# Side-chain chemistry at the interface of a minibinder and a helix-turn-helix regulator

The target was a putative helix-turn-helix transcriptional regulator from Eubacteriales: MQLTRKTEYAVRTLLELVSRPWGELVQTCEIAETKDIPEPFLNKTIRDLARAGFVETRRGKMGGVRLIKPGDSFTMADVVETIEGPLAINPCLRDSYSCINKSSCSVRQFLMESQARFVEHLNSKTFAELIGQDCEK

The starting design was an 88-residue minibinder: GEREERIRRLRRQLRMHRRYLRALIEELRERYGIELPEGPGDEGKRILEAFSETFKDDDNYKDGKEDYVDVQRFMREFRRQIRELEAQ

The predicted pose of the binder on its target:
Amino acid sequence: MQLTRKTEYAVRTLLELVSRPWGELVQTCEIAETKDIPEPFLNKTIRDLARAGFVETRRGKMGGVRLIKPGDSFTMADVVETIEGPLAINPCLRDSYSCINKSSCSVRQFLMESQARFVEHLNSKTFAELIGQDCEK
Amino acid sequence: GEREERIRRLRRQLRMHRRYLRALIEELRERYGIELPEGPGDEGKRILEAFSETFKDDDNYKDGKEDYVDVQRFMREFRRQIRELEAQ
């Protein structure tokens, strides 16, 4: 499984917003510069996050973007699935996968268990908890 | 002055977009095995269009193709504006 740049930018954006006082409007150009995201692609990311109910936007010079979900109410799994869709570490784990041997594959069953543990780990911390563990020096 | 400050801002935007482009090229190489140029021109777009049928049901491929085309267009515009300011 490989996460896209879109997911990375969504995570960067949300980390920045969670670190701000609740309710603060932050200009997109500020987020773009601080998090090293080209503004046009940040705008696409913000649109996706707004559609999913993580943020809201306000137009104009006094506008910007702000969280509407508290940072302690969502996890990495919530963000990844919003951007990437349902997770599958192997093609045979996707709902759209069709294979004559699908139900008989012991490897598939093992990978399903592995995926469940991976998703559980992605759900183990909220974004607020991730901010509280500053690893950067 | 103002002209030099505008050039500095445009060059920063160009660097930011170039980093984005490099990451996108690596992502498309790793996921799809497609090698794309960093330079200007339409070759990258033609390469990605050639694989559109192969990956027609892959939304990440379609988004990546669109983003590649867009970032190249933005970088061309930044380079154009820098040239105009430097010629003044």
């Amino acid at each position: 499984m490989q996460l896209t740049r879109k997911t990375e930018y969504a995570v960067r954006t949300l980390l920045e917003l969670v670190s701000r006082p609740w309710g603060e409007l932050v200009q997109t150009c500020e987020i773009a510069e601080t998090k090293d995201i080209p503004e046009p692609f940040l705008n696409k990311t913000i649109r996706d996050l707004a559609r999913a109910g993580f943020v809201e936007t306000r137009r104009g010079k006094m506008g910007g973007v702000r969280l509407i979900k508290p940072g302690d109410s969502f996890t990495m799994a919530d963000v990844v699935e919003t951007i990437e869709g349902p997770l599958a570490i192997n093609p045979c784990l996707r709902d759209s996968y069709s294979c004559i041997n699908k139900s008989s594959c012991s490897v598939r069953q093992f990978l399903m268990e592995s995926q469940a543990r991976f998703v559980e780990h992605l759900n183990s911390k909220t974004f607020a908890e991730l901010i509280g563990q500053d690893c950067e020096k | 002055g103002e002209r030099e400050e505008r050039i500095r801002r445009l060059r920063r935007q160009l660097r930011m977009h170039r980093r984005y482009l490099r990451a996108l090229i690596e992502e498309l190489r790793e996921r799809y095995g497609i090698e794309l140029p960093e330079g200007p021109g339409d070759e990258g777009k033609r390469i990605l269009e050639a694989f559109s049928e192969t990956f027609k049901d892959d939304d990440n491929y379609k988004d990546g193709k669109e983003d590649y085309v867009d970032v190249q267009r933005f970088m061309r515009e930044f380079r154009r504006q820098i040239r105009e300011l430097e010629a003044q």

The site comprised three parts of the target: an N-terminal stretch including Gln2, Thr4, Arg5 and Lys6; a nonpolar patch formed by Tyr9, Pro38, Pro40 and Phe41, with Lys44 alongside; and an acidic edge bearing Glu33 and Asp36. The binder met it with helices 1 and 3.

All structures and binding effects described here were predicted by computation, and none was measured in the laboratory. Each candidate was made from the current lead, the best design up to that point, and its changes were kept only if it displaced that lead. Changed residues always belong to the binder, and the partners they contact to the target.

## Helix 1 and the Asp36–Pro38 loop

The first candidate combined Arg19Lys, Ala23Val and Asn60Tyr. Arg19 had formed a salt bridge with the target's Asp36, Ala23 had no stable partner, and Asn60 grazed Thr4. The changes were expected to weaken binding greatly, and no reliable complex could be modelled. Lysine keeps the charge but lacks arginine's reach, although the added bulk at the other two positions could equally have been responsible.

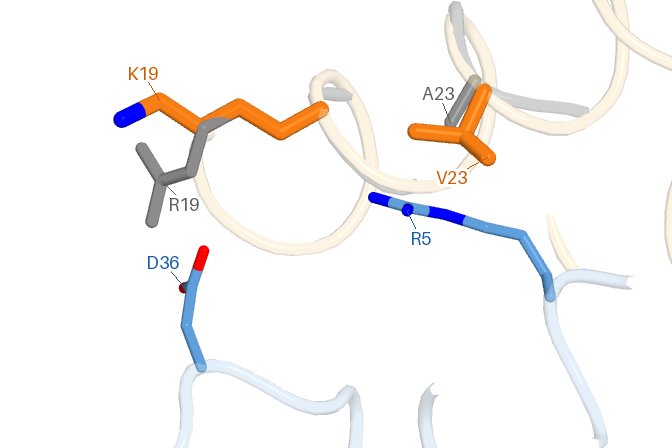
Arg19Lys and Ala23Val overlaid on the earlier design's pose, with old side chains in gray, new ones in orange and the target's Arg5 and Asp36 in blue. The close-ups each come from a single predicted structure, whose polar contacts are dashed; a bond that most other predictions lack is treated as absent in the text.

His17Trp, Glu27His and Asn60Thr came next. His17 had rested on the target's Pro38, Glu27 lay against Thr4 and hydrogen-bonded to the Arg5 backbone, and Asn60 brushed Thr4. The predicted effect was much weaker binding, with the binder's placement left uncertain. Crowding by tryptophan and loss of the Glu27 carboxylate were both plausible causes.

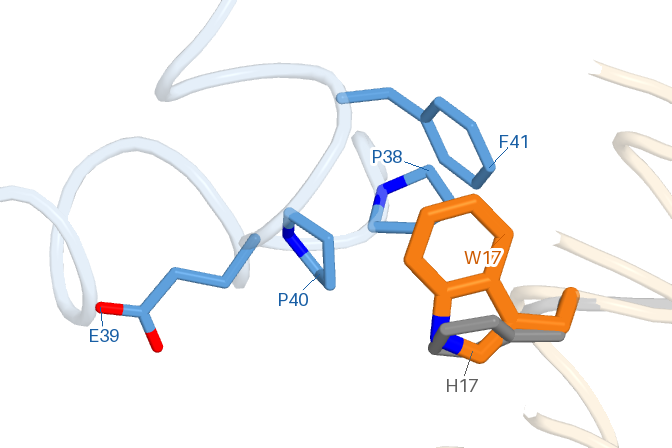
His17Trp overlaid on the earlier design's pose, beside target residues Pro38 to Phe41.

Met16Gln alone replaced a side chain lying against the target's Asp36 and Pro38. With the starting design as the baseline, it raised predicted affinity, and the candidate became the current lead. Gln16 retained only the Pro38 contact, so extra packing did not explain the gain. A neutral amide may suit this polar edge better than methionine, and later models showed it hydrogen-bonding to the target's Ala32 backbone.

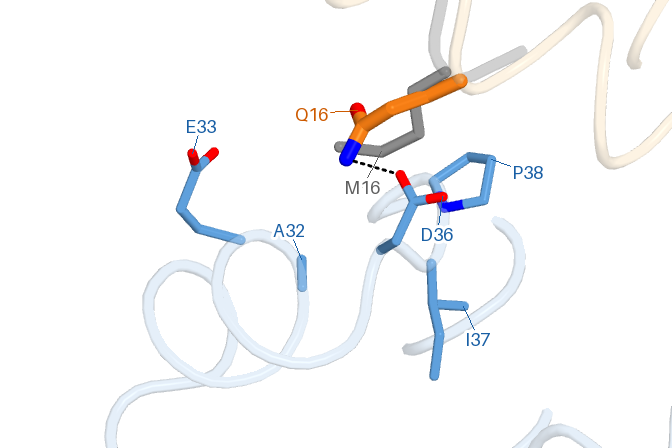
Met16Gln with target residues Ala32, Glu33, Asp36, Ile37 and Pro38.

## The Phe41 patch and its neighbours

Arg19Lys was then paired with Asn60Ser and Asp67Glu. Arg19 bridged to the target's Asp36, Asn60 had no lasting contact, and Asp67 lay against Arg5 and Phe41 while forming salt bridges with Arg5 and Lys44. Introduced into the current lead, the changes produced a large predicted loss in binding and left no dependable pose. Every charge was conserved, suggesting that side-chain length or shape mattered at one or more of these positions.

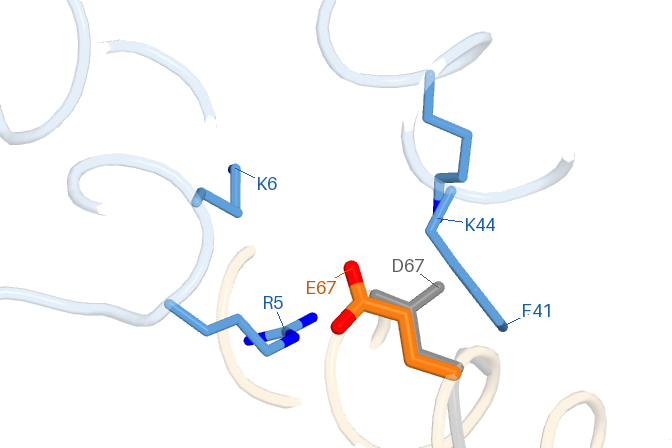
Asp67Glu overlaid on the earlier design's pose, with the target's Arg5, Lys6, Phe41 and Lys44.

The next candidate carried Glu26Ala, Asn60Gln and Phe74Trp. Of the old residues, only Phe74 engaged the target consistently, at Pro40 and Phe41. In this mutant, predicted binding was diminished. Trp74 kept Pro40 but lost Phe41, while Ala26 and Gln60 found no partner. The larger ring may have fitted poorly, though its effect was not isolated.

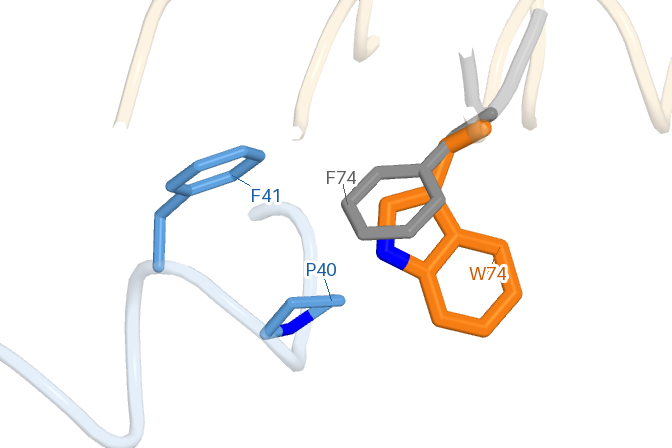
Phe74Trp beside the target's Pro40 and Phe41.

Tyr20Phe, Phe51Tyr and Phe74His altered three aromatic residues. Tyr20 had packed against the target's Arg5, Tyr9, Pro38 and Phe41 and hydrogen-bonded to Arg5. Phe74 covered Pro40 and Phe41, and Phe51, in helix 2, had no regular contact. The combination was expected to improve binding and became the current lead.

Phe20 gave up Arg5 but kept its other partners, His74 preserved both contacts, and Tyr51 made none. The binder's Glu27 now packed against Arg5. Removing the hydroxyl may have freed that arginine for an acidic partner, but no single change could be credited.

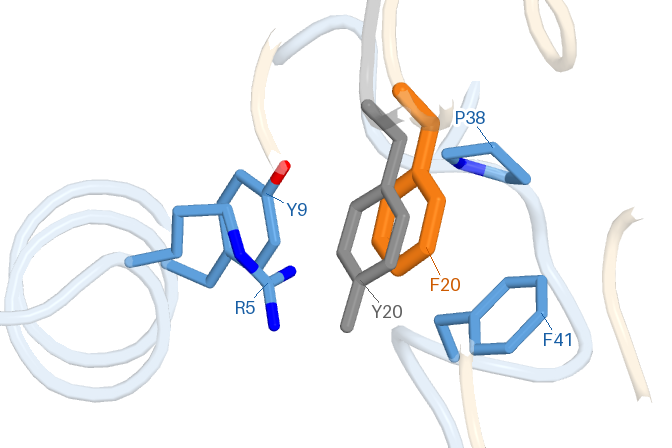
Tyr20Phe among the target's Arg5, Tyr9, Pro38 and Phe41.

Gln16Arg and Arg19His were combined with the reversion His74Phe. Gln16 had hydrogen-bonded to the target's Ala32 backbone and touched Pro38, Arg19 paired with Asp36, and His74 lay on Pro40 and Phe41. The expected effect was weaker binding.

Arg16 packed along Asp36 to Pro38 and took over the Asp36 salt bridge, which the shorter His19 scarcely reached. Phe74 kept the same partners, while the binder's Phe20 replaced Glu27 in packing against Arg5. Moving the salt bridge may not have compensated for the lost backbone hydrogen bond.

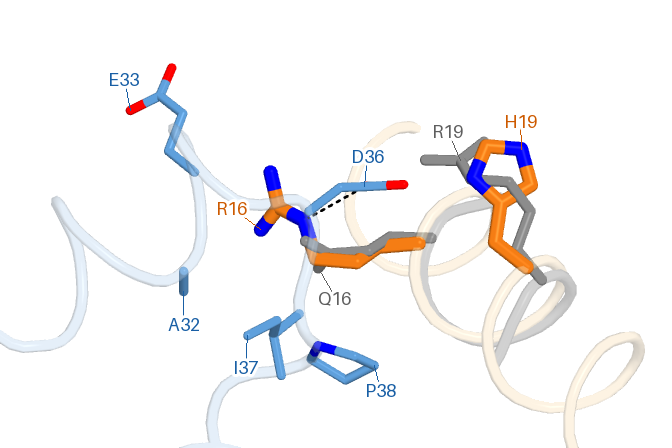
Gln16Arg and Arg19His with the target's Ala32, Asp36, Ile37 and Pro38.

Another candidate joined Phe20Leu, Ala23Gly and Arg31Leu. Phe20 sat against the target's Tyr9, Pro38 and Phe41, Ala23 grazed Arg5, and Arg31 skimmed Gln2 and Thr4. Relative to the current lead, the changes sharply lowered predicted affinity.

Leu20 kept those partners and added Arg5, Gly23 remained marginal, and Leu31 packed against Gln2. The binder's Gln16 gained a hydrogen bond to the Ile37 backbone, while Glu27 lost its packing on Arg5. These contacts poorly explained so large a drop. Loss of the aromatic ring, or helix destabilization by glycine, may have contributed.

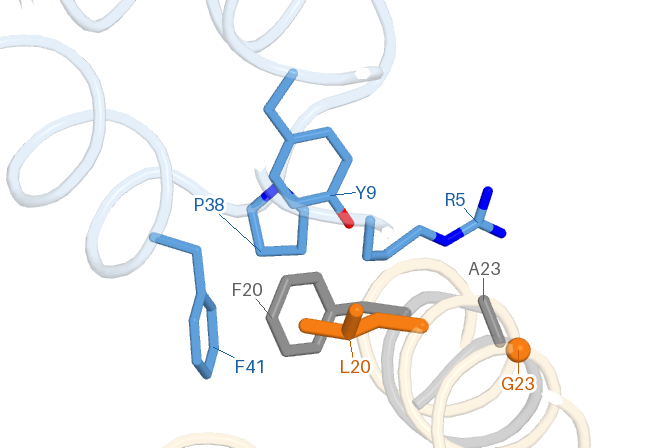
Phe20Leu and Ala23Gly with the target's Arg5, Tyr9, Pro38 and Phe41.

## The N-terminal stretch and Lys44

Asn60Gln alone lengthened a side chain that lightly touched the target's Thr4 and Lys6. Introduced into the current lead, it produced a loss in predicted binding. Gln60 brushed Thr4 and Glu84, and the binder's Gln16 gained packing and a backbone hydrogen bond at Ile37. The contacts offered no clear explanation, but the result suggested that this change had also burdened the earlier Phe74Trp candidate.

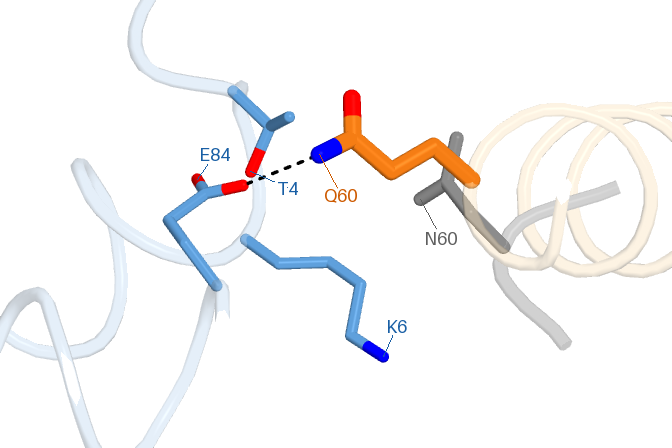
Asn60Gln near the target's Thr4, Lys6 and Glu84.

Glu30Leu, Glu66Ile and Asp70Asn removed three negative charges. Glu30 had hydrogen-bonded to the target's Gln2, Glu66 just reached Lys44, and Asp70 rested on Phe41 while forming a salt bridge with Lys44. In this mutant, predicted binding was greatly diminished, and no trustworthy pose emerged. Neutralizing the residues around Lys44 was one likely cause, and losing the hydrogen bond to Gln2 another.

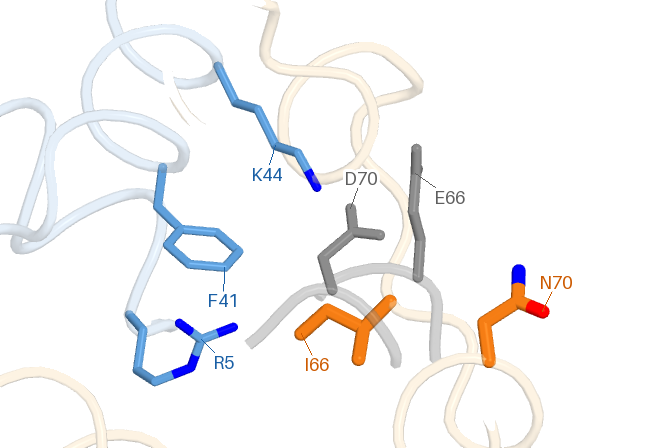
Asp70Asn and Glu66Ile overlaid on the earlier design's pose, with the target's Arg5, Phe41 and Lys44.

Glu27Arg was tried with Glu66Thr and Asp70Leu. Glu27 had packed against the target's Thr4 and Arg5, holding the latter by a backbone hydrogen bond and a salt bridge. Glu66 grazed Lys44, and Asp70 engaged both Lys44 and Phe41. The set was expected to weaken binding severely, and the complex could not be modelled with confidence. Arg27 would probably repel Arg5, while the other changes deprived Lys44 of acidic neighbours.

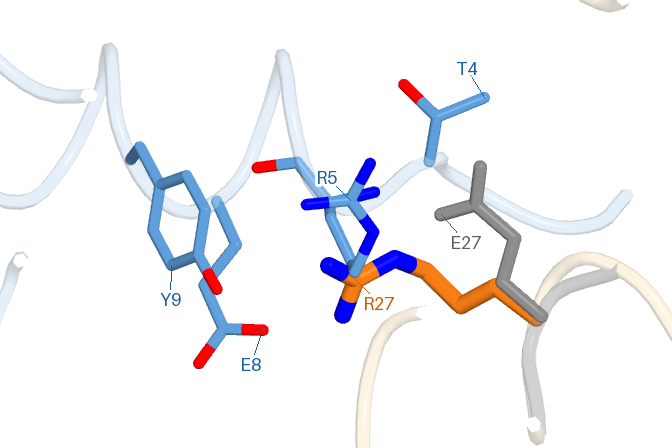
Glu27Arg overlaid on the earlier design's pose, with the target's Thr4, Arg5, Glu8 and Tyr9.

## The rim of the interface and the supporting scaffold

Gln16Trp, Glu30Tyr and Glu66Tyr introduced large aromatic side chains. Gln16 had contacted the target's Ala32 backbone and Pro38, Glu30 hydrogen-bonded to Gln2, and Glu66 brushed Lys44. The computed effect was far weaker binding, with no well-defined pose. Bulky rings may have been poor substitutes for flexible polar groups at these margins.

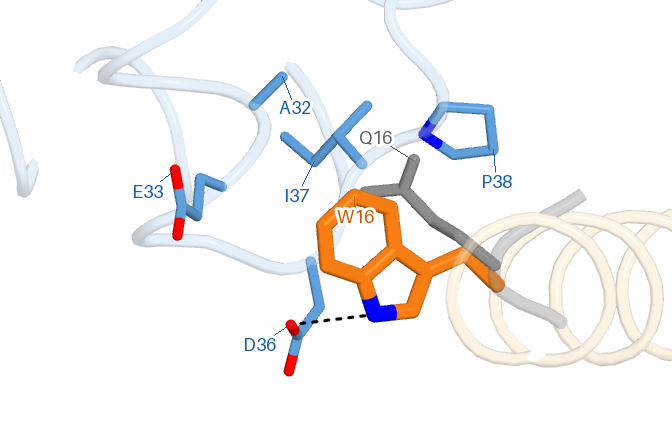
Gln16Trp overlaid on the earlier design's pose, with the target's Ala32, Asp36, Ile37 and Pro38.

Gly39Pro in a binder loop, Glu49Asp in helix 2 and Phe78Leu in helix 3 replaced residues with no sustained target contact. With the current lead as the baseline, they raised predicted affinity, and all three were carried forward. None of the new residues engaged the target, but the binder's Gln16 now packed against Ile37 and its Asn60 against Thr4. The benefit was presumably indirect, perhaps through a stiffer loop or slightly repositioned helices.

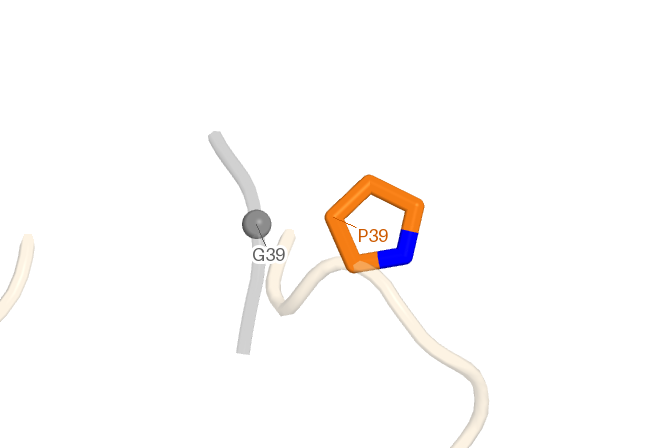
Gly39Pro in the binder, with no target residue close enough to be drawn.

Gln16Phe, Asp59Glu and His74Glu followed. Gln16 had hydrogen-bonded to the target's Ala32 backbone and lay along Asp36 to Pro38, Asp59 had no stable partner, and His74 covered Pro40 and Phe41. Introduced into the current lead, they produced a large predicted loss in binding.

Phe16 added packing on Glu33 but lost the hydrogen bond, Glu74 lost Phe41, and Glu59 made no contact. The binder gained a salt bridge from Arg12 to the target's Glu33, a hydrogen bond from Gln13 to the target's Glu39 backbone, and Glu27 packing on Thr4. However, Glu27 stopped packing on Arg5, and both Glu30 and Arg31 released Gln2. Helix 1 appeared to have shifted, gaining at one end at the other's expense.

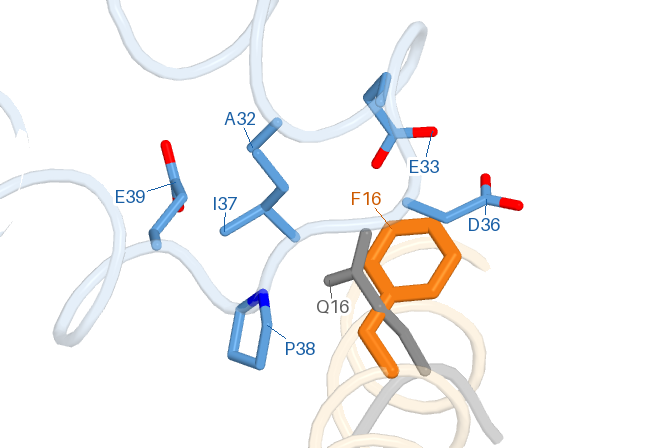
Gln16Phe beside the target's Ala32, Glu33 and Asp36 to Glu39.

## The centre of the interface

Asp67Gln alone replaced a residue that rested on the target's Phe41 and formed salt bridges with Arg5 and Lys44. In this mutant, predicted binding was strongly diminished. Gln67 kept Phe41 and hydrogen-bonded to Arg5, but both salt bridges disappeared, as did that between the binder's Asp70 and Lys44. Together with the earlier glutamate candidate, this suggested a preference for a short, negatively charged side chain.

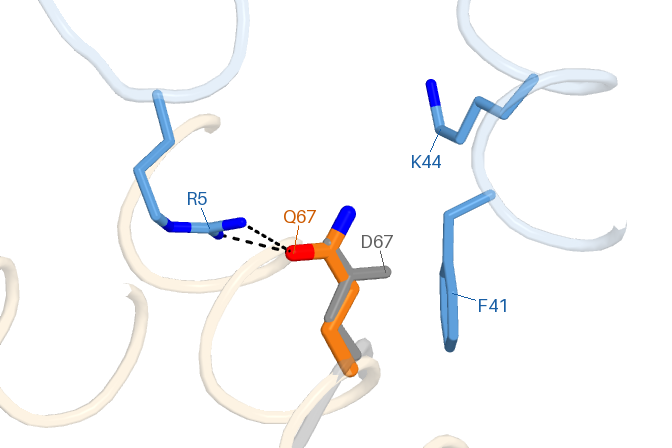
Asp67Gln with the target's Arg5, Phe41 and Lys44.

Phe20Ile, also a single change, replaced the ring lying against the target's Tyr9, Pro38 and Phe41. It was expected to weaken binding drastically, and the binder could no longer be placed reliably. Hydrophobicity alone seemed insufficient: a shorter, β-branched side chain probably could not span the patch as a flat ring did.

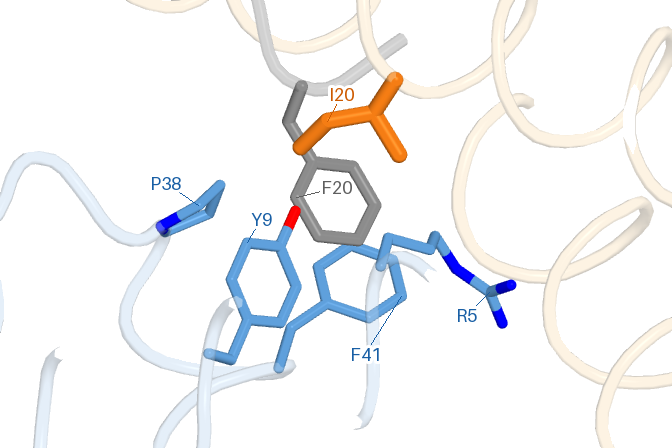
Phe20Ile with the target's Arg5, Tyr9, Pro38 and Phe41.

Phe20Leu returned alongside Arg31Pro and Glu66Met. Phe20 had the same three partners, Arg31 hydrogen-bonded to the target's Gln2 backbone, and Glu66 grazed Lys44. The predicted effect was much weaker binding. Leu20 kept Pro38 and Phe41 but exchanged Tyr9 for Arg5, Pro31 and Met66 made no lasting contact, and the binder's Gln16 lost its packing along Asp36 to Pro38. Both the missing ring and a proline in helix 1 could have unseated that helix.

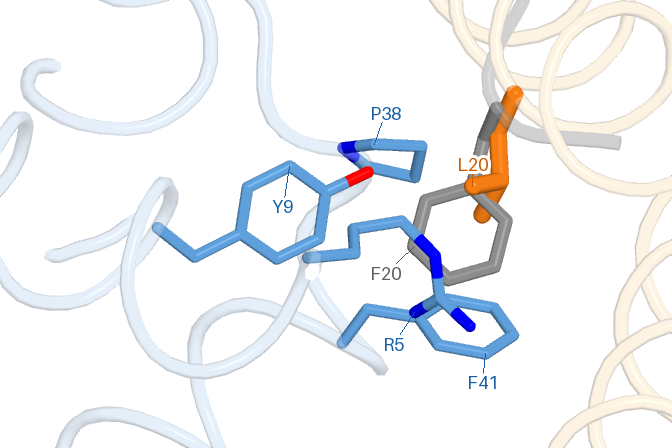
Phe20Leu with the target's Arg5, Tyr9, Pro38 and Phe41.

## What the target favored

The best design carried Met16Gln, Tyr20Phe, Gly39Pro, Glu49Asp, Phe51Tyr, Phe74His and Phe78Leu. It was predicted to bind far better than the starting design, through a confidently modelled interface.

Its sequence was: GEREERIRRLRRQLRQHRRFLRALIEELRERYGIELPEPPGDEGKRILDAYSETFKDDDNYKDGKEDYVDVQRHMRELRRQIRELEAQ

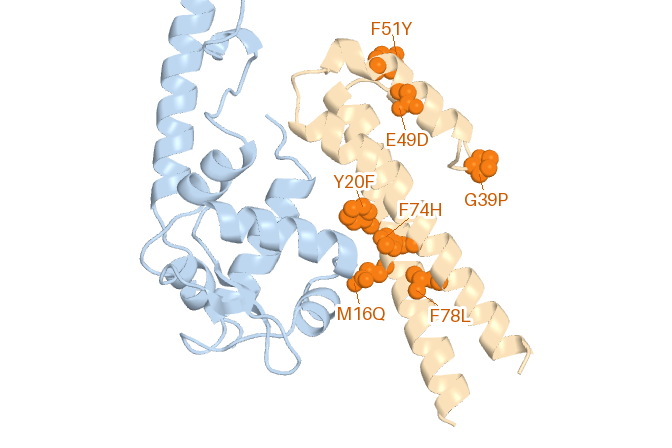
The final complex, with the target in pale blue, the binder in pale orange and side chains that differ from the start as orange spheres.

The predictions favored an aromatic ring at binder position 20, against the target's Tyr9, Pro38 and Phe41. Around it, the binder's His17 covered Pro38, Val71 met Phe41, and a modest ring at position 74 spanned Pro40 and Phe41. The target's basic residues called for acidic partners: Glu27 for Arg5, Asp63 for Lys6, Asp70 for Lys44, and Asp67 for both Arg5 and Lys44.

At the acidic edge, the models favored binder Gln16 against the Ala32 backbone and adjoining loop, with Arg19 reaching Asp36. At the N-terminal end, the binder's Glu30 and Arg31 hydrogen-bonded to Gln2, Leu24 packed against Arg5, and the short Asn60 met Thr4.

Single changes argued most directly against isoleucine at binder position 20 and glutamine at 60 or 67. Combined changes also cautioned against leucine at 20, aromatic residues or arginine at 16, replacement of Arg19, tryptophan or glutamate at 74, and glycine or proline in helix 1. Above all, the predictions favored keeping the central ring and the acidic side chains facing the target's Arg5 and Lys44.